Side-chain swaps in a nanobody designed against an MftR C-terminal domain-containing protein

The target was an MftR C-terminal domain-containing protein from Micrococcales, taken as this sequence: MGSPVPQEVSDELKRVVERWQQLPLDHALSRMPLAREVVQALADRVSGSRGRSHTEVPDLGPAVVMDQLTVMVHDVFVTEPDADPTDVVTALSGIRKGL

The starting nanobody, numbered sequentially along its chain, was: QLQLVESGGGLVQAGGSMRLSCAASRNTIFFSMGWHRQAPGKQRELVAKIFFSRTDYADSVKGRFTISRDNTKNTVYLQMNSLKVEDTAVYYCAAWRGDDEPDYWGQGTQVTVSS

Backbone model:
Amino acid sequence: MGSPVPQEVSDELKRVVERWQQLPLDHALSRMPLAREVVQALADRVSGSRGRSHTEVPDLGPAVVMDQLTVMVHDVFVTEPDADPTDVVTALSGIRKGL
Amino acid sequence: QLQLVESGGGLVQAGGSMRLSCAASRNTIFFSMGWHRQAPGKQRELVAKIFFSRTDYADSVKGRFTISRDNTKNTVYLQMNSLKVEDTAVYYCAAWRGDDEPDYWGQGTQVTVSS
């Protein structure tokens, strides 16, 4: 029931999602490579921690990519309950500054 | 704990090229990574910064310097072309965990551009 996501990660994630939702479509499309790269890096971390092989996260467009980000952030902390939140906060901040 | 070690500096003639390397002690894929430089008597200044596909450069080096990285080697590179005497400085590798100032620094490598 309660989120495994640390507060500082949740706060930064909210900032990223809110900023993304305000972007015009052409701007969001131009930022899709950055967003997808970070989503993929988080997905690869989750797969590695679970002992699974790499799987490419599908490109489902700018309307879906923030949901994918949210799921991957959640899965990092489900998979690694003791993870230092710093890596994830850093990645999220990097997206926000690039929007 | 993250340790950064620069290499590749030295003496080069103006107009020449040089590539700096920065080896990290662990995976830095989620960090912004970058290079600063400090010329004698001047303040340390950001030269280049990289985060995934995003790169940022100081105006003074745009078009001449290229930052890149190889995450399989935990290494960041700075390719410096068309070097000028004013590029002479100690170059420092840096890593950011947050927004403002780098959290980790290397020891620096000297680049000297002679005319």
């Amino acid at each position: 029931m309660g989120s495994p996501v640390p507060q500082e990660v949740s706060d930064e994630l909210k900032r990223v999602v809110e900023r993304w939702q305000q972007l015009p479509l052409d701007h969001a499309l131009s930022r899709m490579p950055l967003a997808r790269e970070v989503v993929q890096a988080l997905a690869d971390r989750v797969s590695g921690s679970r002992g699974r092989s790499h799987t490419e996260v599908p490109d489902l467009g700018p309307a879906v990519v923030m949901d994918q980000l949210t799921v991957m952030v959640h899965d990092v902390f489900v998979t690694e309950p003791d993870a230092d939140p710093t890596d994830v906060v850093t990645a999220l901040s990097g997206i926000r500054k690039g929007l | 704990q993250l340790q950064l070690v620069e290499s590749g500096g030295g003496l080069v003639q103006a107009g020449g090229s040089m590539r700096l390397s920065c080896a990290a002690s662990r995976n830095t894929i989620f960090f912004s990574m970058g290079w600063h430089r400090q010329a004698p008597g001047k303040q340390r200044e950001l030269v280049a910064k990289i985060f995934f596909s995003r790169t940022d450069y100081a105006d003074s080096v745009k078009g001449r310097f290229t930052i890149s990285r190889d995450n399989t080697k935990n290494t960041v590179y700075l390719q410096m072309n068309s070097l000028k005497v004013e590029d002479t400085a100690v170059y420092y590798c840096a890593a950011w965990r947050g927004d403002d100032e780098p959290d980790y620094w290397g020891q620096g490598t000297q680049v000297t551009v002679s005319s």

All structures and binding outcomes described here were predicted by computation, and none was measured in an assay.

The first candidate carried Ile29Pro/Phe31His in the binder's CDR1, where Ile29 had grazed the target's Ala41 and Phe31 its Asp87 and Thr90. It ranked worse, and the starting design remained the parent sequence. His31 kept the same faint contacts, whereas Pro29 made no lasting one. Elsewhere, binder Asp99 lost a salt bridge to target Arg96, and binder Lys49 no longer lay near the like-charged target Lys97. Proline may have reshaped the loop, but the two swaps were not separated.

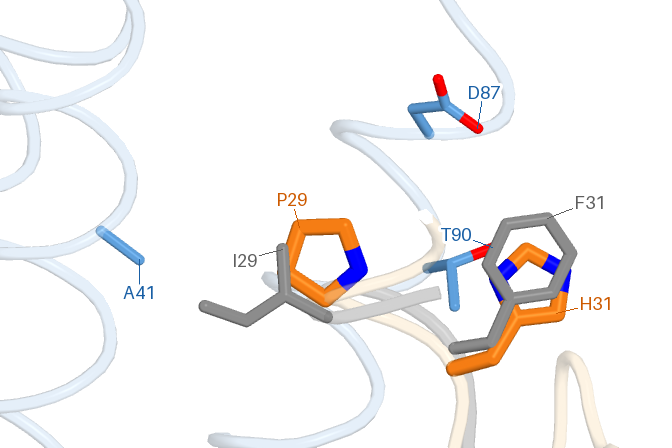
Ile29Pro/Phe31His near target Ala41, Asp87 and Thr90, with old side chains in gray, new ones in orange and target residues in blue. Dashes in these pictures mark polar contacts in a single prediction; a bond that most other predictions lack is treated as absent in the text.

Phe30Leu/Phe51His replaced two rings lying against helical parts of the target. Phe30 in CDR1 had rested on target Ala41, Leu42, Arg45, Asp87 and Ala91, and Phe51 in CDR2 on target Leu34, Val38, Ala91 and Gly94. The result was a large predicted loss, with no reliable bound arrangement. A smaller side chain and a more polar one probably covered this largely nonpolar surface less well.

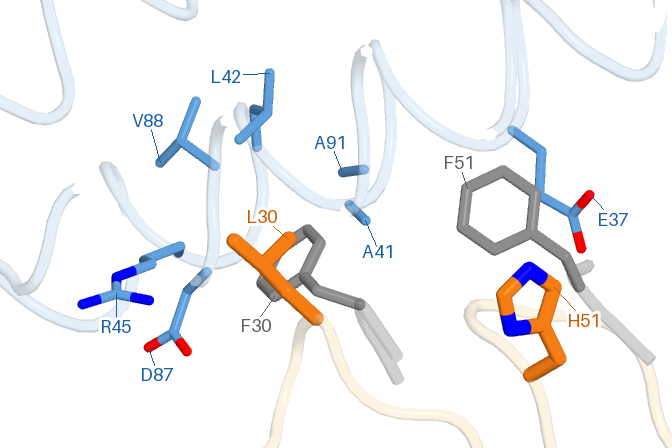
Phe30Leu/Phe51His beside target Ala41, Leu42, Arg45, Asp87 and Ala91.

Phe51Ser/Phe52Asn changed both the ring over target Leu34 and Val38 and its CDR2 neighbor, which had lain against target Glu37, Val38 and Ala41. The pair was predicted to weaken binding greatly. The nanobody could not be placed with confidence, plausibly because short polar side chains bury far less hydrophobic surface than phenyl rings.

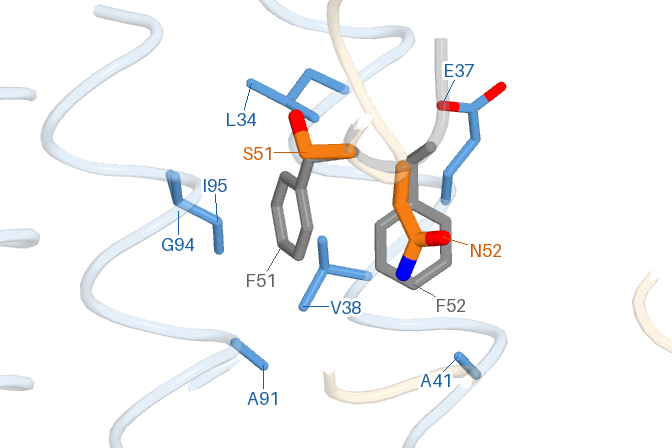
Phe51Ser/Phe52Asn laid onto the parent sequence's pose, near target Leu34, Glu37, Val38 and Ala41.

Phe52Arg put a positive charge where the ring had met target Glu37, Val38 and Ala41. This candidate ranked far worse and gave no dependable complex. Although arginine could in principle pair with Glu37, the result suggested that covering the neighboring valine and alanine mattered more.

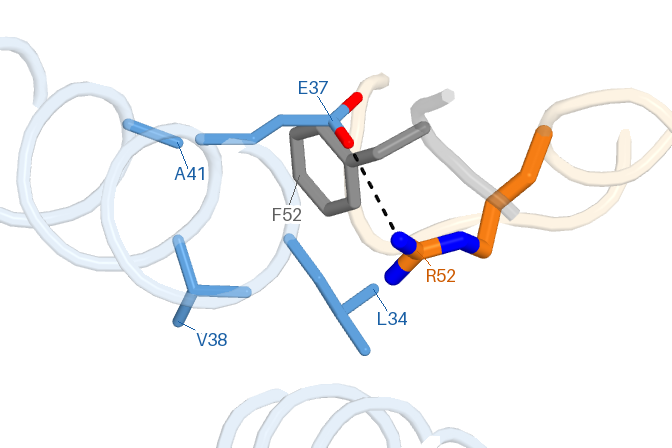
Phe52Arg facing target Leu34, Glu37, Val38 and Ala41.

In Phe30Leu/Ser32Gly, the swap at the target's Ala41 and Leu42 patch was combined with removal of a CDR1 side chain that had only brushed target Thr90. It was computed to be highly unfavorable. No clear binding mode emerged, and reduced packing, a looser loop or both could have been responsible.

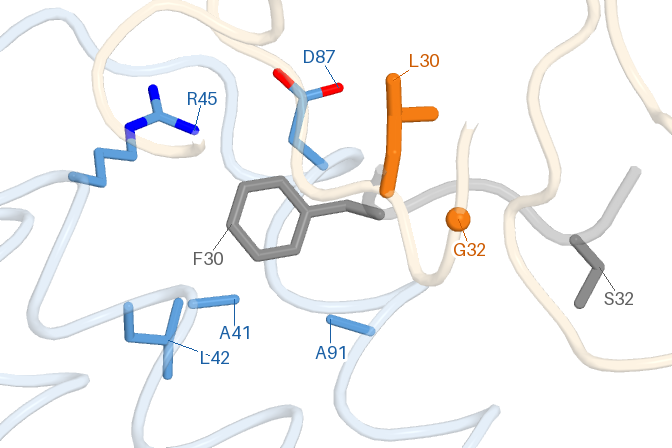
Phe30Leu/Ser32Gly with target Ala41, Leu42, Arg45, Asp87 and Ala91.

Phe30Leu/Arg54Ser joined the same leucine to a change in CDR2, where Arg54 had leaned on target Gly98 close to the positive charge of target Arg31. The combination was expected to hurt badly, and its position on the target was uncertain. Any relief from charge repulsion was apparently too small to offset what had been removed.

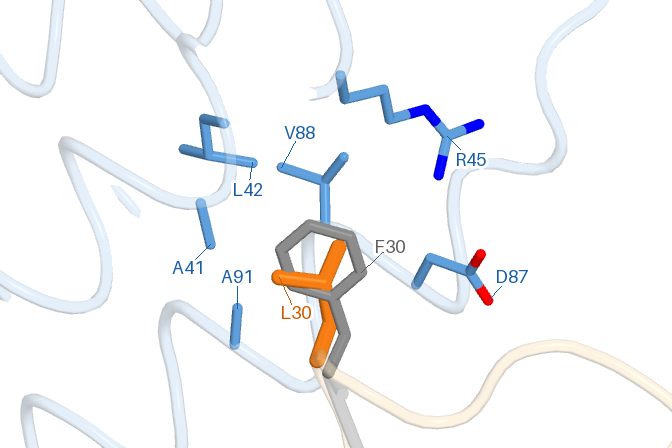
The Phe30Leu swap among target Ala41, Leu42, Arg45, Asp87 and Ala91.

Asp99Glu lengthened an acidic CDR3 residue that had hydrogen-bonded to target Ser93, formed salt bridges with target Arg96 and Lys97, and lain against that lysine. The ranking was essentially unchanged, so the parent sequence was kept. Glu99 made only a backbone hydrogen bond to Lys97, and binder Phe30 lost touch with target Arg45. The aspartate's salt bridges therefore seemed to contribute little, as is common for ion pairs exposed to water.

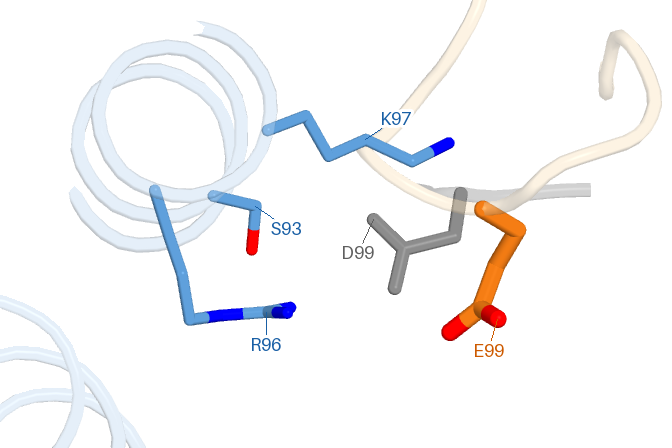
Asp99Glu next to target Ser93, Arg96 and Lys97.

Ser53Arg altered a CDR2 residue that had hydrogen-bonded to target Glu37 through both its backbone and its side chain. A large predicted loss followed, leaving no trustworthy pose. Despite its complementary charge, arginine was probably too long to reproduce the serine's close hold on the carboxylate.

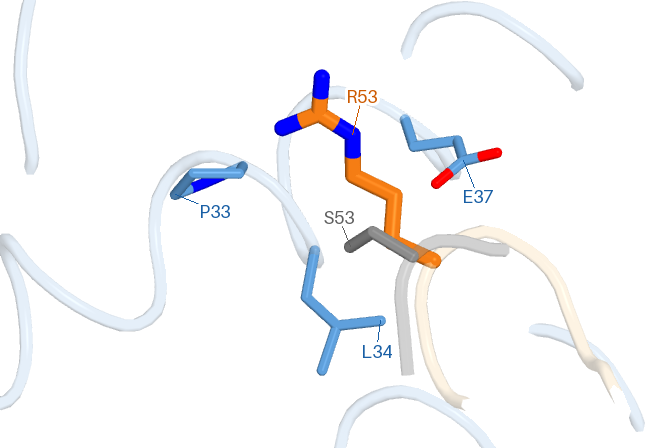
Ser53Arg near target Pro33, Leu34 and Glu37.

Phe51Asn placed a small amide where the ring had covered target Leu34, Val38, Ala91 and Gly94. It ranked far below the parent sequence and found no convincing position. None of those target residues offers a side-chain hydrogen bond, so asparagine would likely have shed its water for little return.

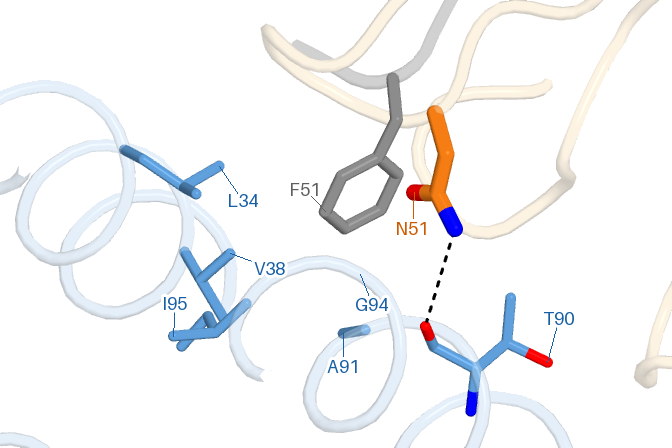
Phe51Asn over target Leu34, Val38, Ala91 and Gly94.

Ser53Gly removed the hydroxyl that had bonded to target Glu37. The swap was predicted to weaken binding sharply, and the complex was poorly defined. Since glycine adds no bulk, crowding could not explain both swaps at this position, and loss of the hydroxyl was the simpler common cause.

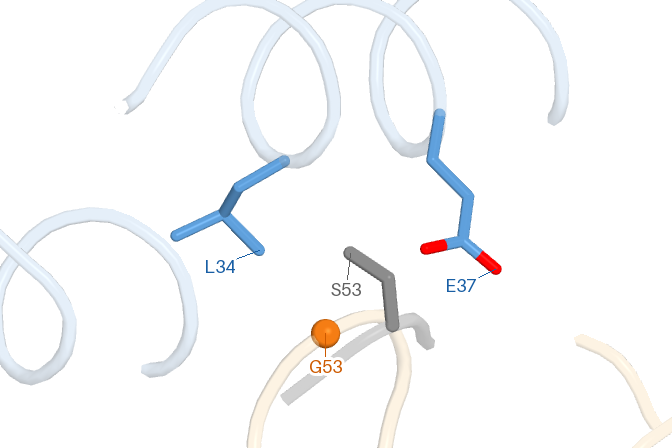
Ser53Gly beside target Leu34 and Glu37.

Phe30Val/Phe51Trp shrank the side chain on target Ala41 and Leu42 while enlarging the one on target Leu34 and Val38. This redistribution was computed to be strongly unfavorable. Without a reliable structure, a gap left by valine could not be distinguished from crowding by tryptophan.

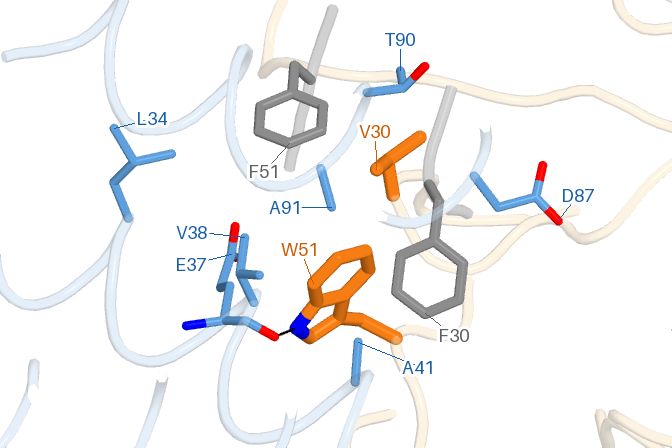
Phe30Val/Phe51Trp with target Leu34, Val38, Ala41, Asp87 and Ala91.

Phe51Tyr added only a hydroxyl to the ring seated among target Leu34, Val38, Ala91 and Gly94. It ranked far worse, with no credible bound state. Aromatic character was evidently insufficient, and together with Phe51Asn the result pointed to a snug site that did not tolerate polar groups.

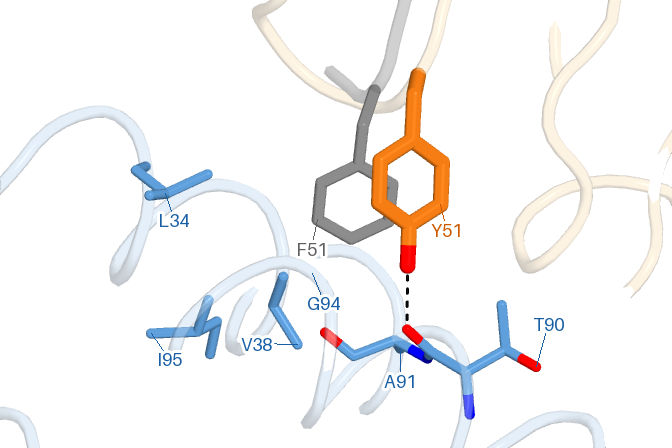
Phe51Tyr against target Leu34, Val38, Ala91, Gly94 and Ile95.

Phe52Leu exchanged the ring on target Glu37, Val38 and Ala41 for a branched nonpolar side chain. The predicted loss was large, and no contacts could be assigned with confidence. As neither leucine nor arginine served here, the position appeared to need the broad, flat face of a ring.

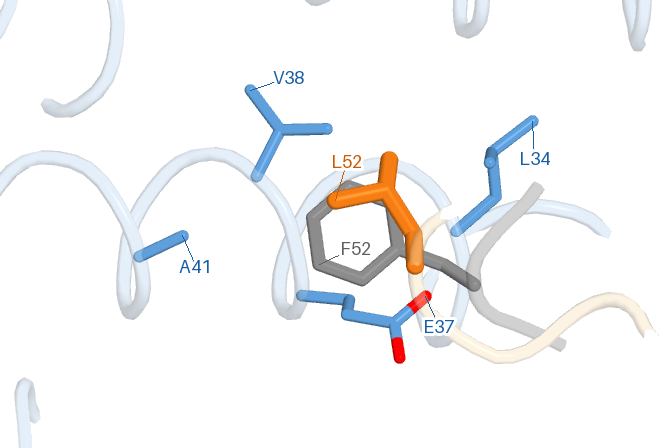
Phe52Leu facing target Leu34, Glu37, Val38 and Ala41.

Ser32Gly/Gly98Lys changed two marginal residues: Ser32 had skimmed target Thr90, and Gly98 in CDR3 had skimmed target Thr90 and Lys97. The candidate ranked worse. Lys98 formed a salt bridge with target Glu8, and binder Arg97 another with target Asp87, while binder Lys49 no longer approached target Lys97. However, binder Phe51 gained contact with target Thr90 at the expense of Leu34 and Val38. The new ion pairs seemingly did not repay that loss of hydrophobic packing.

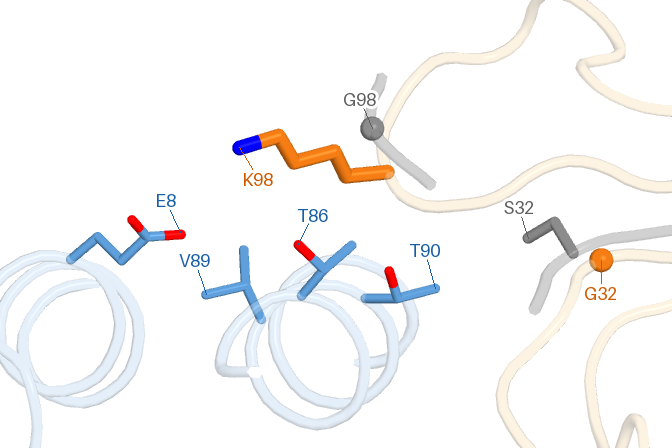
Ser32Gly/Gly98Lys near target Glu8, Thr86, Val89 and Thr90.

Phe30Met/Lys49Glu replaced the ring on target Ala41 and Leu42 with a flexible chain and reversed a CDR2 charge that had sat near target Lys97. The pair was expected to hurt severely and yielded no settled pose. Glutamate should have complemented the lysine, which made the missing ring the likelier cause, although neither swap was examined alone.

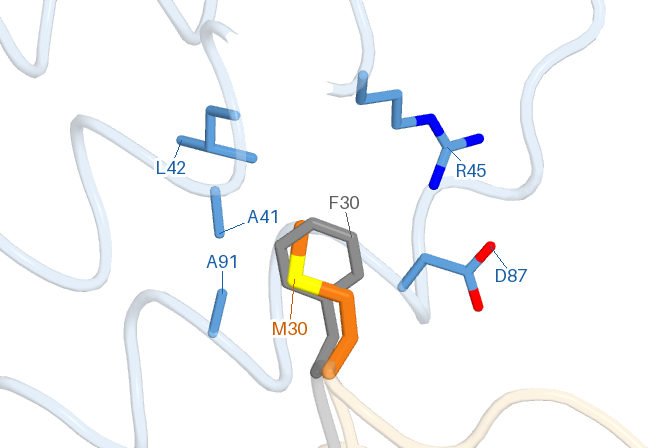
The Phe30Met swap beside target Ala41, Leu42, Arg45, Asp87 and Ala91.

Arg97Asn shortened a CDR3 residue that had lain against target Thr86 and made a backbone hydrogen bond to target Thr90. It was predicted to strengthen binding and became the parent sequence. Asn97 retained the hydrogen bond and packed against Thr90 instead of Thr86. Binder Asp100 gained a salt bridge with target Lys97, which no longer had binder Lys49 nearby, while binder Asp99 gave up its packing on that lysine and its bridge to target Arg96. The smaller, neutral residue may have allowed the loop to settle more comfortably.

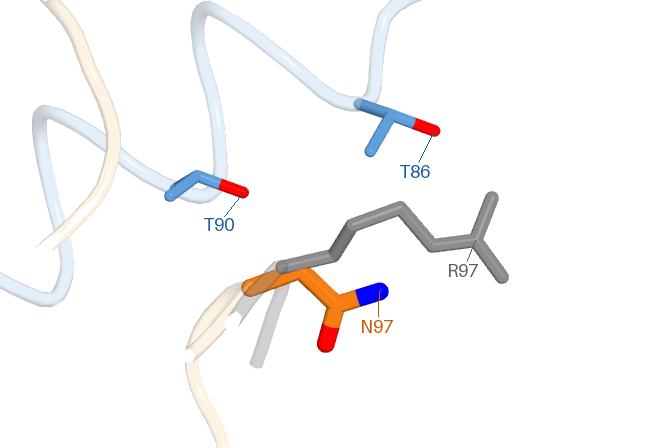
Arg97Asn next to target Thr86 and Thr90.

Phe30Leu/Asn97Arg restored arginine in place of the asparagine on target Thr90 and swapped the ring on target Ala41, Leu42 and Ala91 for leucine. It ranked far worse than the new parent sequence and could not be positioned reliably. This candidate differed from the starting design only by Phe30Leu, so that swap was enough to lose the modelled pose, presumably because leucine could not span the same patch.

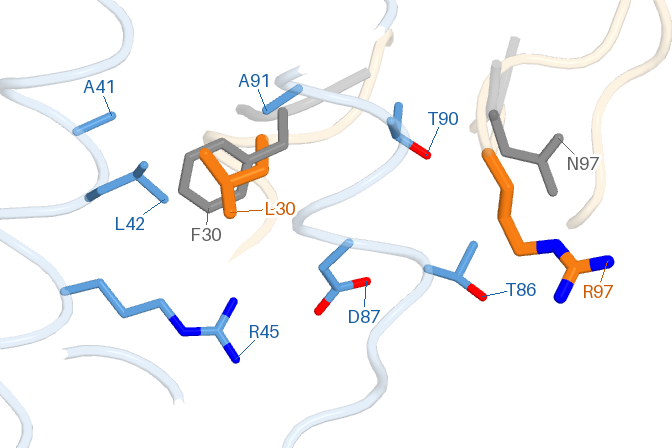
Phe30Leu/Asn97Arg with target Ala41, Leu42, Arg45, Thr86, Asp87 and Thr90.

Asn97Ser/Gly98His changed adjacent CDR3 residues. In the parent sequence, Asn97 had packed against and hydrogen-bonded to target Thr90, and Gly98 had made a backbone hydrogen bond to target Lys97. The outcome was a predicted gain, and both swaps were carried forward. Those hydrogen bonds were lost, but Ser97 still rested on Thr90 and His98 reached target Val89. The added packing was a plausible source of the gain, though the serine's share remained unknown.

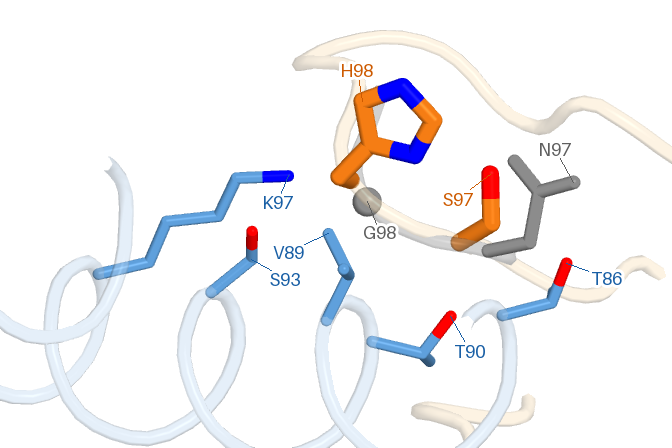
Asn97Ser/Gly98His along target Val89, Thr90, Ser93 and Lys97.

Arg54Leu/Asp103Ser removed two charges from the binder. Arg54 had packed against target Gly98 and hydrogen-bonded to its backbone while lying near target Arg31, whereas Asp103 in CDR3 had no persistent contact. The pair was computed to be favorable and was retained. Leu54 lay against target Leu34 and Gly98, and Ser103 stayed out of the interface. Trading charge repulsion for nonpolar contact probably outweighed the lost hydrogen bond, but an indirect contribution from Asp103Ser could not be excluded.

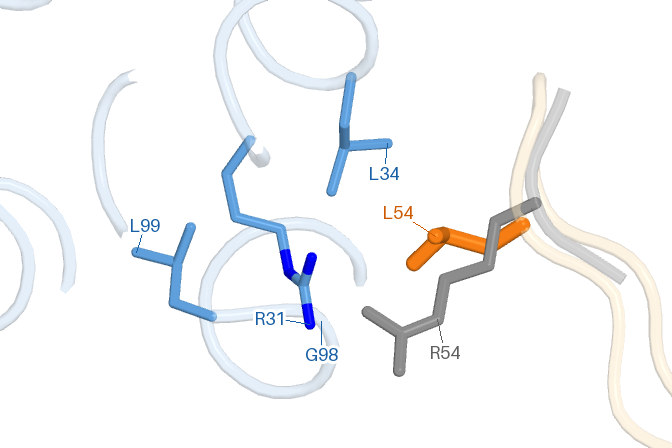
The Arg54Leu swap among target Arg31, Leu34, Gly98 and Leu99.

This candidate was the best overall. It carried Arg54Leu/Arg97Ser/Gly98His/Asp103Ser relative to the starting design, ranked far better than that design and had a confidently predicted interface. Its sequence was: QLQLVESGGGLVQAGGSMRLSCAASRNTIFFSMGWHRQAPGKQRELVAKIFFSLTDYADSVKGRFTISRDNTKNTVYLQMNSLKVEDTAVYYCAAWSHDDEPSYWGQGTQVTVSS

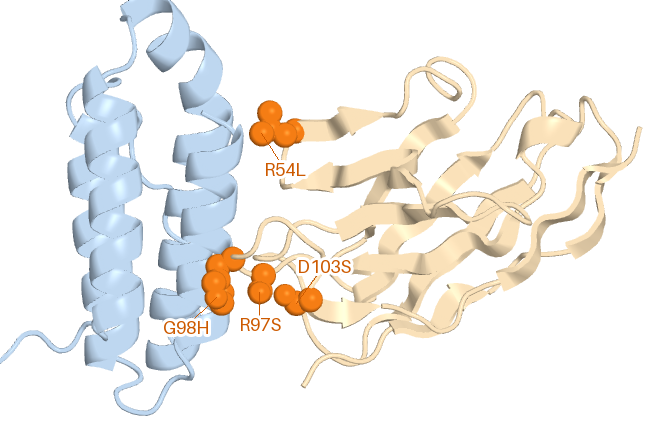
The whole final complex, with the target in pale blue, the binder in pale orange and the side chains that differ from the start as orange spheres.

Taken together, the predictions favored a binder that laid Phe30, Phe51 and Phe52 on the target's helical surface around Leu34, Val38, Ala41, Leu42 and Ala91, with the hydroxyl of binder Ser53 holding target Glu37. Every candidate that altered one of these four positions suffered a large predicted loss, even with swaps as conservative as Phe51Tyr or Phe52Leu. Binder Arg26 formed a salt bridge with target Asp87 in both the starting and final models, although its importance was not tested.

The predicted gains lay around this core. The favored combination had a nonpolar residue at binder position 54, near target Leu34 and Arg31, a small neutral one at 97 against target Thr90, and histidine at 98, which in the final model touched target Val89 and made a backbone hydrogen bond to target Ser93. Binder Asp100 paired with target Lys97, while position 99 accepted either acidic residue. Of the gains, only the replacement of arginine at 97 was isolated. The predictions argued against shrinking the three rings, making them more polar, removing the Ser53 hydroxyl, or adding salt bridges at the cost of hydrophobic packing.